One leucine stands out on a helix of archaeal 8-oxo-dGTP diphosphatase, a greasy side chain in a stretch crowded with glutamates. That helix and the neighboring strands are the target for a 79-residue minibinder.

Target sequence: MKDHAVMMIRDDTGRILFIQRSMKKSTLPGAWSFPSGTVEEGEDVLLTAVRESMEELGVDVSPERVLSTLDLDEFSVRLHFILCSLVNGEPVIGEPDEIDAIDWMSMEDFFEKFSDDNIGHGLIWLRKNPDVWADLGIDNLK

Starting binder: SFAYRRTTAPLPGETEEERKARVRKRLTAMLKWYQEFLAAIEKQIATLPDGRLRKYLEKLAEEKKRAIEETKRQLAALD

Backbone model:
Amino acid sequence: MKDHAVMMIRDDTGRILFIQRSMKKSTLPGAWSFPSGTVEEGEDVLLTAVRESMEELGVDVSPERVLSTLDLDEFSVRLHFILCSLVNGEPVIGEPDEIDAIDWMSMEDFFEKFSDDNIGHGLIWLRKNPDVWADLGIDNLK
Amino acid sequence: SFAYRRTTAPLPGETEEERKARVRKRLTAMLKWYQEFLAAIEKQIATLPDGRLRKYLEKLAEEKKRAIEETKRQLAALD
Repeated sequence: MKDHAVMMIRDDTGRILFIQRSMKKSTLPGAWSFPSGTVEEGEDVLLTAVRESMEELGVDVSPERVLSTLDLDEFSVRLHFILCSLVNGEPVIGEPDEIDAIDWMSMEDFFEKFSDDNIGHGLIWLRKNPDVWADLGIDNLK
Repeated sequence: SFAYRRTTAPLPGETEEERKARVRKRLTAMLKWYQEFLAAIEKQIATLPDGRLRKYLEKLAEEKKRAIEETKRQLAALD
């Protein structure tokens, strides 16, 4: 079982950062997901989120907490959904072979815009489990 | 592609006093986050063997030290 940090990066308006998987990917090409990365041996999962956010997107994030975990047995992966605050920087595509596009949306707007056909497995699960994210879109009051 | 940015520029209808208070609040929070992350990064480095992850975190620690000093300078400049 591999642990993955899934970075739910929130800006100061309550929007979350989404990425579009490269069409070059062998799984879910072109699907929208959160930025994510594998936890390396001996690495703390919250530090994985900081490291991968810098590598993939060139931003400093503050991991606040793990909102939930999800075991994807088909892929032998455990996802850790980590709420992160954007501390500094503007997202850029740091790994163009992995990421085709980035965009900021509220969770509500994202789920209204995209069907399950176009999103990653973690997001399919989150659509069915709104208690995990329902209070994240609150503007500036957080 | 971004609707909002972390900006030091005035917002619509914002006085200079309100802008300085907003920017000071943001920089203070940012400084706290960098200091906490530096401590967490240094703690993680202490438990890792020599290797690519440790070297990357050492580089990241140095970058955060520079970010801390820059943030302090920006806070001082608001006075």

All structures here are computed, and every outcome comes from a predicted interface rather than a measurement.

The binder's first helix lays Trp33, Tyr34 and Phe37 against the target's strands, while its second meets the target helix around Arg51. Each mutant is built on the best binder so far, called the reference.

The takeaway for A40W: predicted binding improves. In the binder's first helix, Ala40 only grazes the target's exposed leucine, Leu47, while tryptophan covers both Leu46 and Leu47. Burying this nonpolar surface seems to outweigh the hydrogen bonds lost by binder Gln44. This mutant becomes the reference.

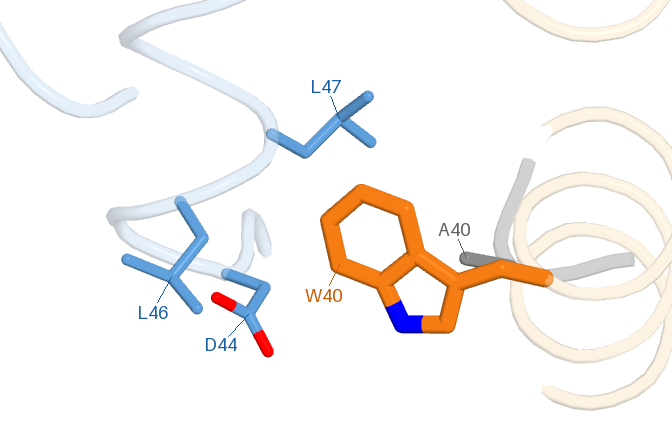
A40W beside Asp44, Leu46 and Leu47, with the old side chain gray, the new one orange and target residues blue. These views use one predicted model apiece and draw its polar contacts as dashes; only those that persist from model to model count as bonds in the text.

Modelled binding after Y56R+A76E is far better than the reference's. In the second helix, Tyr56 rests on target Arg51. Arginine keeps that packing despite the like charge and forms salt bridges with target Glu40, Glu52 and Glu55. Binder position 76 makes no lasting contact either way. Charge pairing may help, but the binder also shifts and neither change is tested alone. Both carry forward.

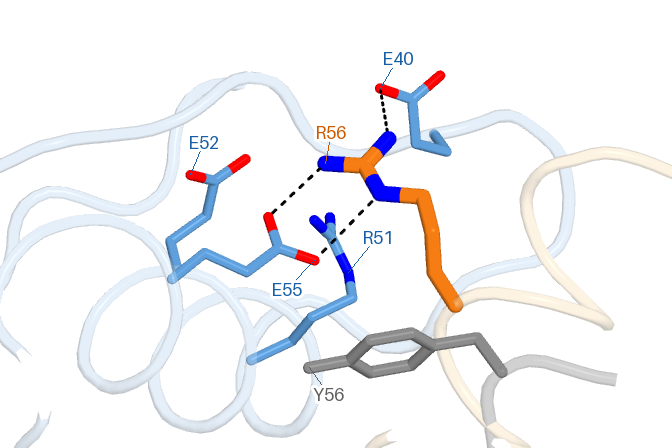
Y56R with target Glu40, Arg51, Glu52 and Glu55.

With S1N, the binder is predicted to bind about as strongly as the reference. Ser1, at the tip of the N-terminal loop, merely brushes target Leu141, and asparagine finds no regular partner. There is little to lose here, and the reference stays.

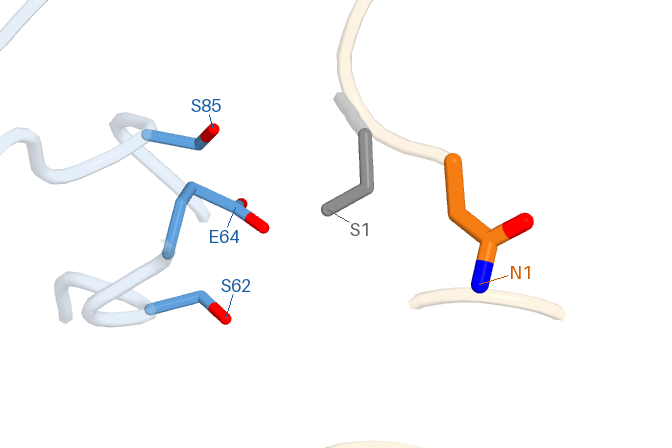
S1N near target Ser62, Glu64 and Ser85.

For Y4F, computed binding holds steady. With or without its hydroxyl, this loop ring only skims target Asp12. Nearby contacts reshuffle to no net benefit, so tyrosine remains.

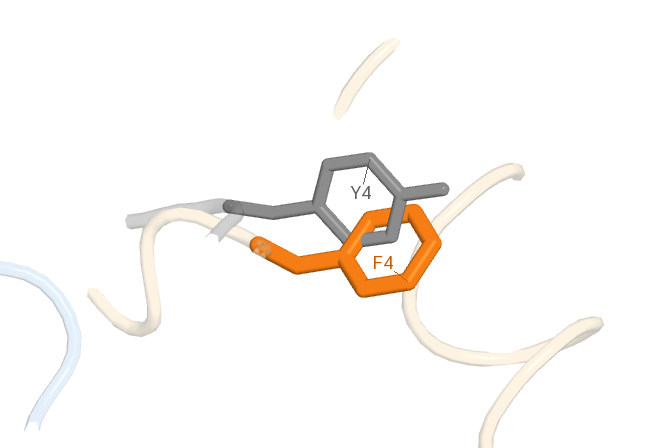
Y4F, with no target residue close enough to draw.

Predicted binding after L53N+L57Q is worse than the reference's. In the second helix, Leu53 lies against target Glu40 and Glu43, and Leu57 against target Leu47. Both amides make only glancing contact. Lost packing is a likely cost, since even glutamates offer carbon stems to lean on. The pair is dropped.

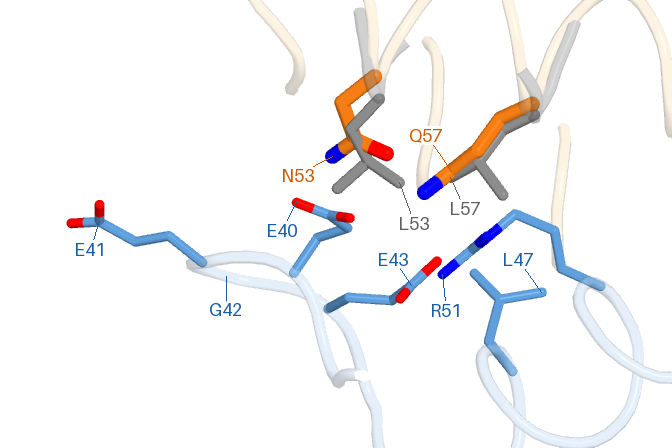
L53N+L57Q with target Glu40, Glu43, Leu47 and Arg51.

The L48Q+R56I mutant is expected to bind about as well as the reference, which stays. Between the binder's helices, position 48 loses a faint touch on target Gly42. Ile56 gives up arginine's salt bridges and packs on target Glu40, while binder Leu53 and Leu60 find extra packing. Those salt bridges therefore look replaceable, and may not explain the earlier gain.

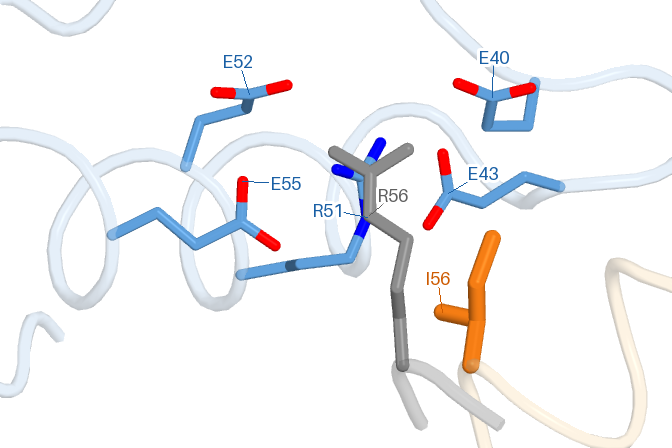
R56I with target Glu40, Arg51, Glu52 and Glu55.

The takeaway for R26N+W33L: predicted binding deteriorates sharply. In the first helix, Arg26 hydrogen-bonds to the backbone of target Leu86 and Val87, contacts the shorter asparagine loses. Trp33 covers target Val61, Ser62 and Val87 and hydrogen-bonds to Ser62, whereas leucine keeps only Val87. The binder shifts, plausibly from losing its hold on the strands, and neither change is kept.

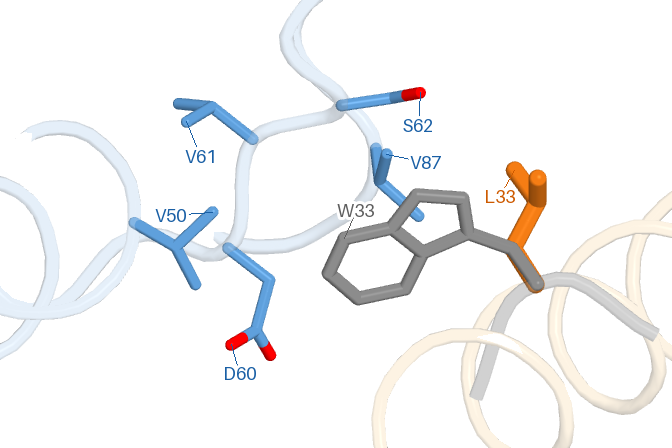
W33L with target Val61, Ser62 and Val87.

After Y4R+Q44M, modelled binding is worse than the reference's. Arginine in the loop loses tyrosine's light touch on target Asp12, while methionine in the first helix packs on target Leu47 just as glutamine does. The loop rearranges, but these contacts offer no clear cause for the decline. The mutant is set aside.

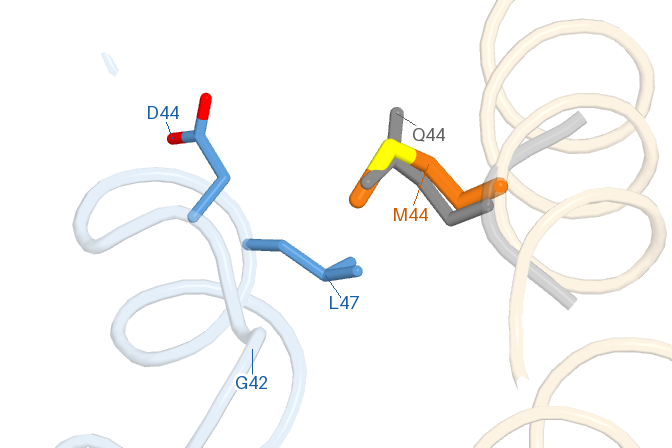
Q44M with target Gly42, Asp44 and Leu47.

W33Y+L57Y is predicted to bind more strongly than the reference. Tyr33 retains tryptophan's packing, adds target Asp60 and trades the Ser62 hydrogen bond for one to the Val61 backbone. Where Leu57 meets only target Leu47, Tyr57 also packs on Glu43 and Arg51, hydrogen-bonding to Glu43 and the Leu47 backbone. A ring with a polar tip seems suited to both mixed surfaces, though the credit cannot be divided. This is the new reference.

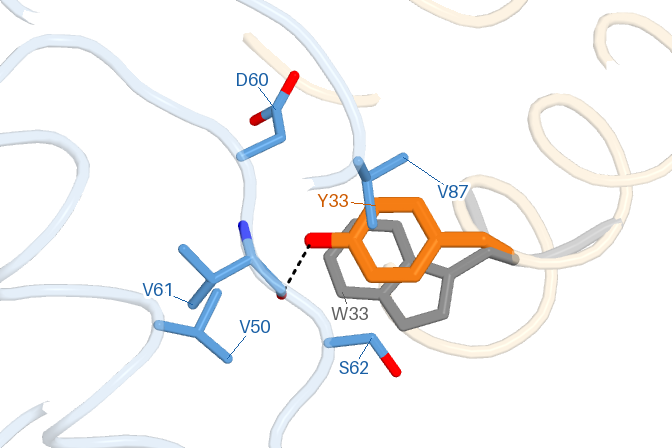
W33Y with target Asp60, Val61, Ser62 and Val87.

For Y34R+L60I, computed binding deteriorates steeply. In the first helix, Tyr34 hydrogen-bonds to target Asp60 and Asn88, and in the second, Leu60 packs on target Arg51 and Met54. The mutant has no reliable placement, so its contacts cannot be read. Losing the ring could hurt, as could isoleucine's branching near the helix backbone. Both are discarded.

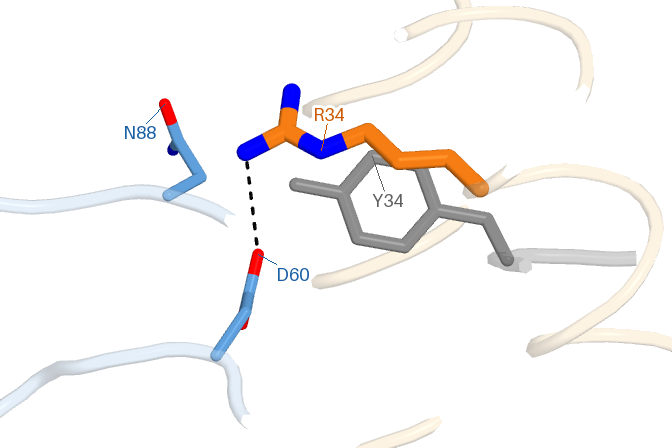
Y34R with target Asp60 and Asn88.

Predicted binding after W40Y is worse than the reference's. Binder Trp40 now spans target Asp44, Leu46 and Leu47. Tyrosine hydrogen-bonds to Asp44 and keeps Leu47 but lets go of Leu46. Broad coverage appears to be worth more than the polar contact, and tryptophan stays.

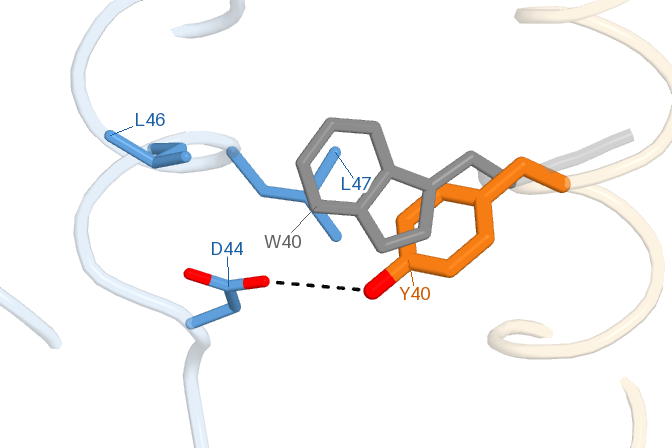
W40Y with target Asp44, Leu46 and Leu47.

The F2L+Y4F mutant is expected to bind more weakly than the reference. Binder Phe2 packs on target Val87 and makes a backbone hydrogen bond to Glu64, and leucine does neither. Binder Tyr4 now rests on target Lys142, but phenylalanine only grazes Asp12. Y4F was neutral before that Lys142 contact formed, so either change could be loosening the loop. Neither is kept.

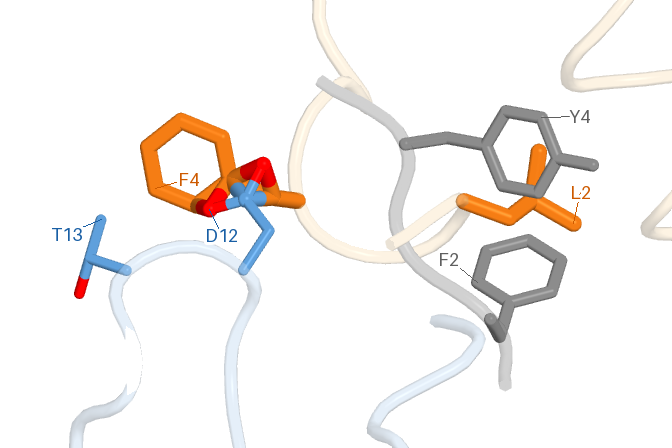
F2L+Y4F near target Asp12 and Thr13, with the old binder laid onto the new pose.

The takeaway for L53Y: predicted binding falls a long way. Binder Leu53 nestles against target Glu40, Glu43 and Arg51, but with tyrosine the model cannot place the binder with confidence. The ring may be too bulky for this spot, and leucine stays.

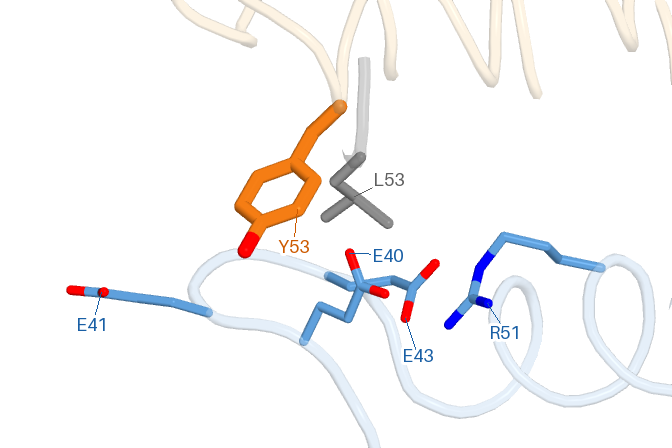
L53Y with target Glu40, Glu41, Glu43 and Arg51.

Modelled binding after F37L+L53T is on par with the reference's. In the first helix, Phe37 touches target Leu47, Val50 and Pro63, while leucine keeps only Val50. Thr53 still packs on target Glu40. Binder Trp40 picks up Pro63, perhaps compensating. Smaller side chains are tolerated here, but the reference stands.

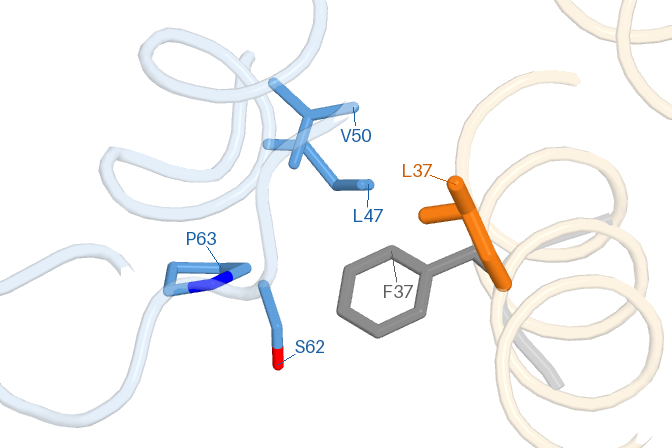
F37L with target Leu47, Val50, Ser62 and Pro63.

R6W+L60F is predicted to bind far more weakly than the reference and is dropped. In the loop, Arg6 packs on target Asp12 and Leu86, hydrogen-bonds to Asp12 and the Gly89 backbone, and forms a salt bridge with Glu90. Tryptophan just brushes target Asn88. Phe60 keeps leucine's partners and adds target Val50, so the lost arginine is the likelier cause, though crowding by the ring remains possible.

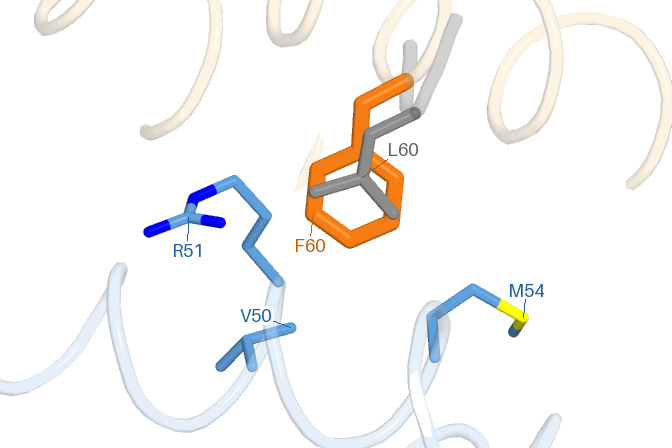
L60F with target Val50, Arg51 and Met54.

For F2L+A3N, computed binding deteriorates. Leu2 again loses phenylalanine's contacts. Binder Ala3 packs on target Leu141 and pairs backbone to backbone with Lys142, whereas asparagine drifts loosely near target Asp11, Asp12 and Leu86. The loop seems to lose its hold on the target's C-terminus, and the reference stays.

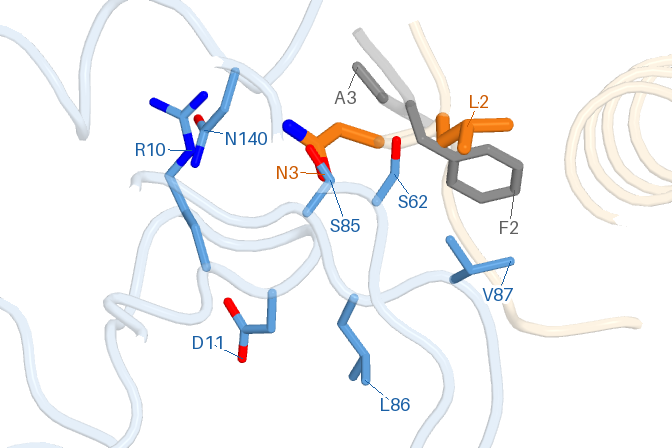
F2L+A3N near target Asp11, Leu86, Val87 and Asn140.

Predicted binding after R6D is worse than the reference's. Aspartate keeps none of arginine's contacts, and binder residues 2 to 4 lose their former partners too. A short, negative side chain is probably a poor match for target Asp12 and Glu90, so arginine remains.

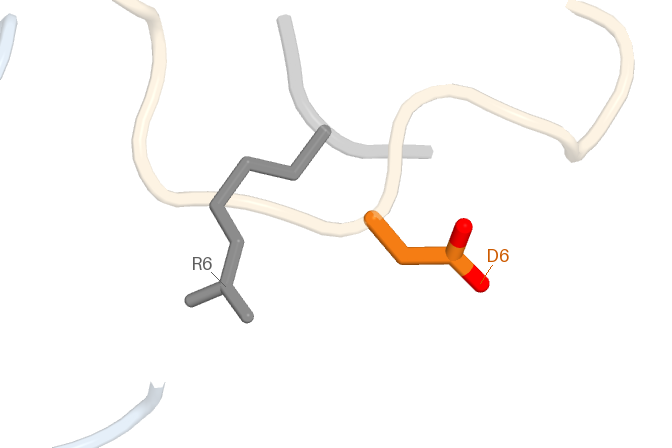
R6D with the old binder laid onto the new pose and no target residue close enough to draw.

The best design overall carries W33Y, A40W, Y56R, L57Y and A76E. It is predicted to bind far better than the starting binder, with a confidently modelled interface.

Final binder: SFAYRRTTAPLPGETEEERKARVRKRLTAMLKYYQEFLAWIEKQIATLPDGRLRKRYEKLAEEKKRAIEETKRQLEALD

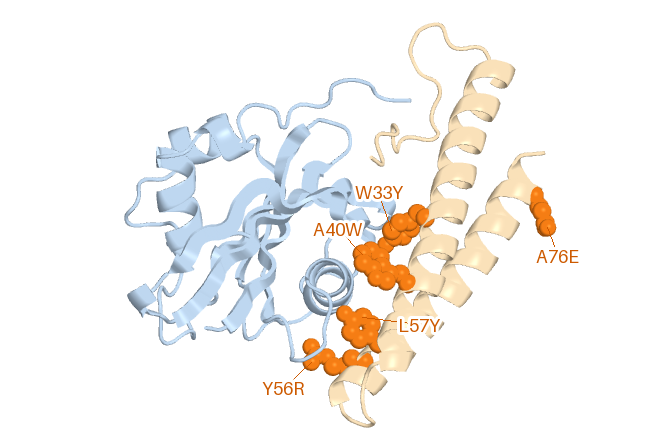
The final complex, with the target pale blue, the binder pale orange and side chains that differ from the start as orange spheres.

For this target, the predictions favor broad packing with well-placed polar groups. The clearest preferences are tryptophan at binder position 40, over target Leu46 and Leu47, and arginine at binder position 6, by target Asp12 and Glu90. Paired changes give less certain support to the binder's Tyr33, Tyr34 and Arg26 on the strands, Tyr57 and Leu60 on the target helix, and Phe2 and Ala3 in the loop.

Binder position 56 does comparably with arginine or isoleucine in the pairs tried, position 37 can take leucine, and position 53 seems to suit a modest side chain such as leucine or threonine. The predictions argue against tyrosine at 53, a negative charge at 6, a smaller side chain at 40, and amides replacing the packing at 53 and 57 together.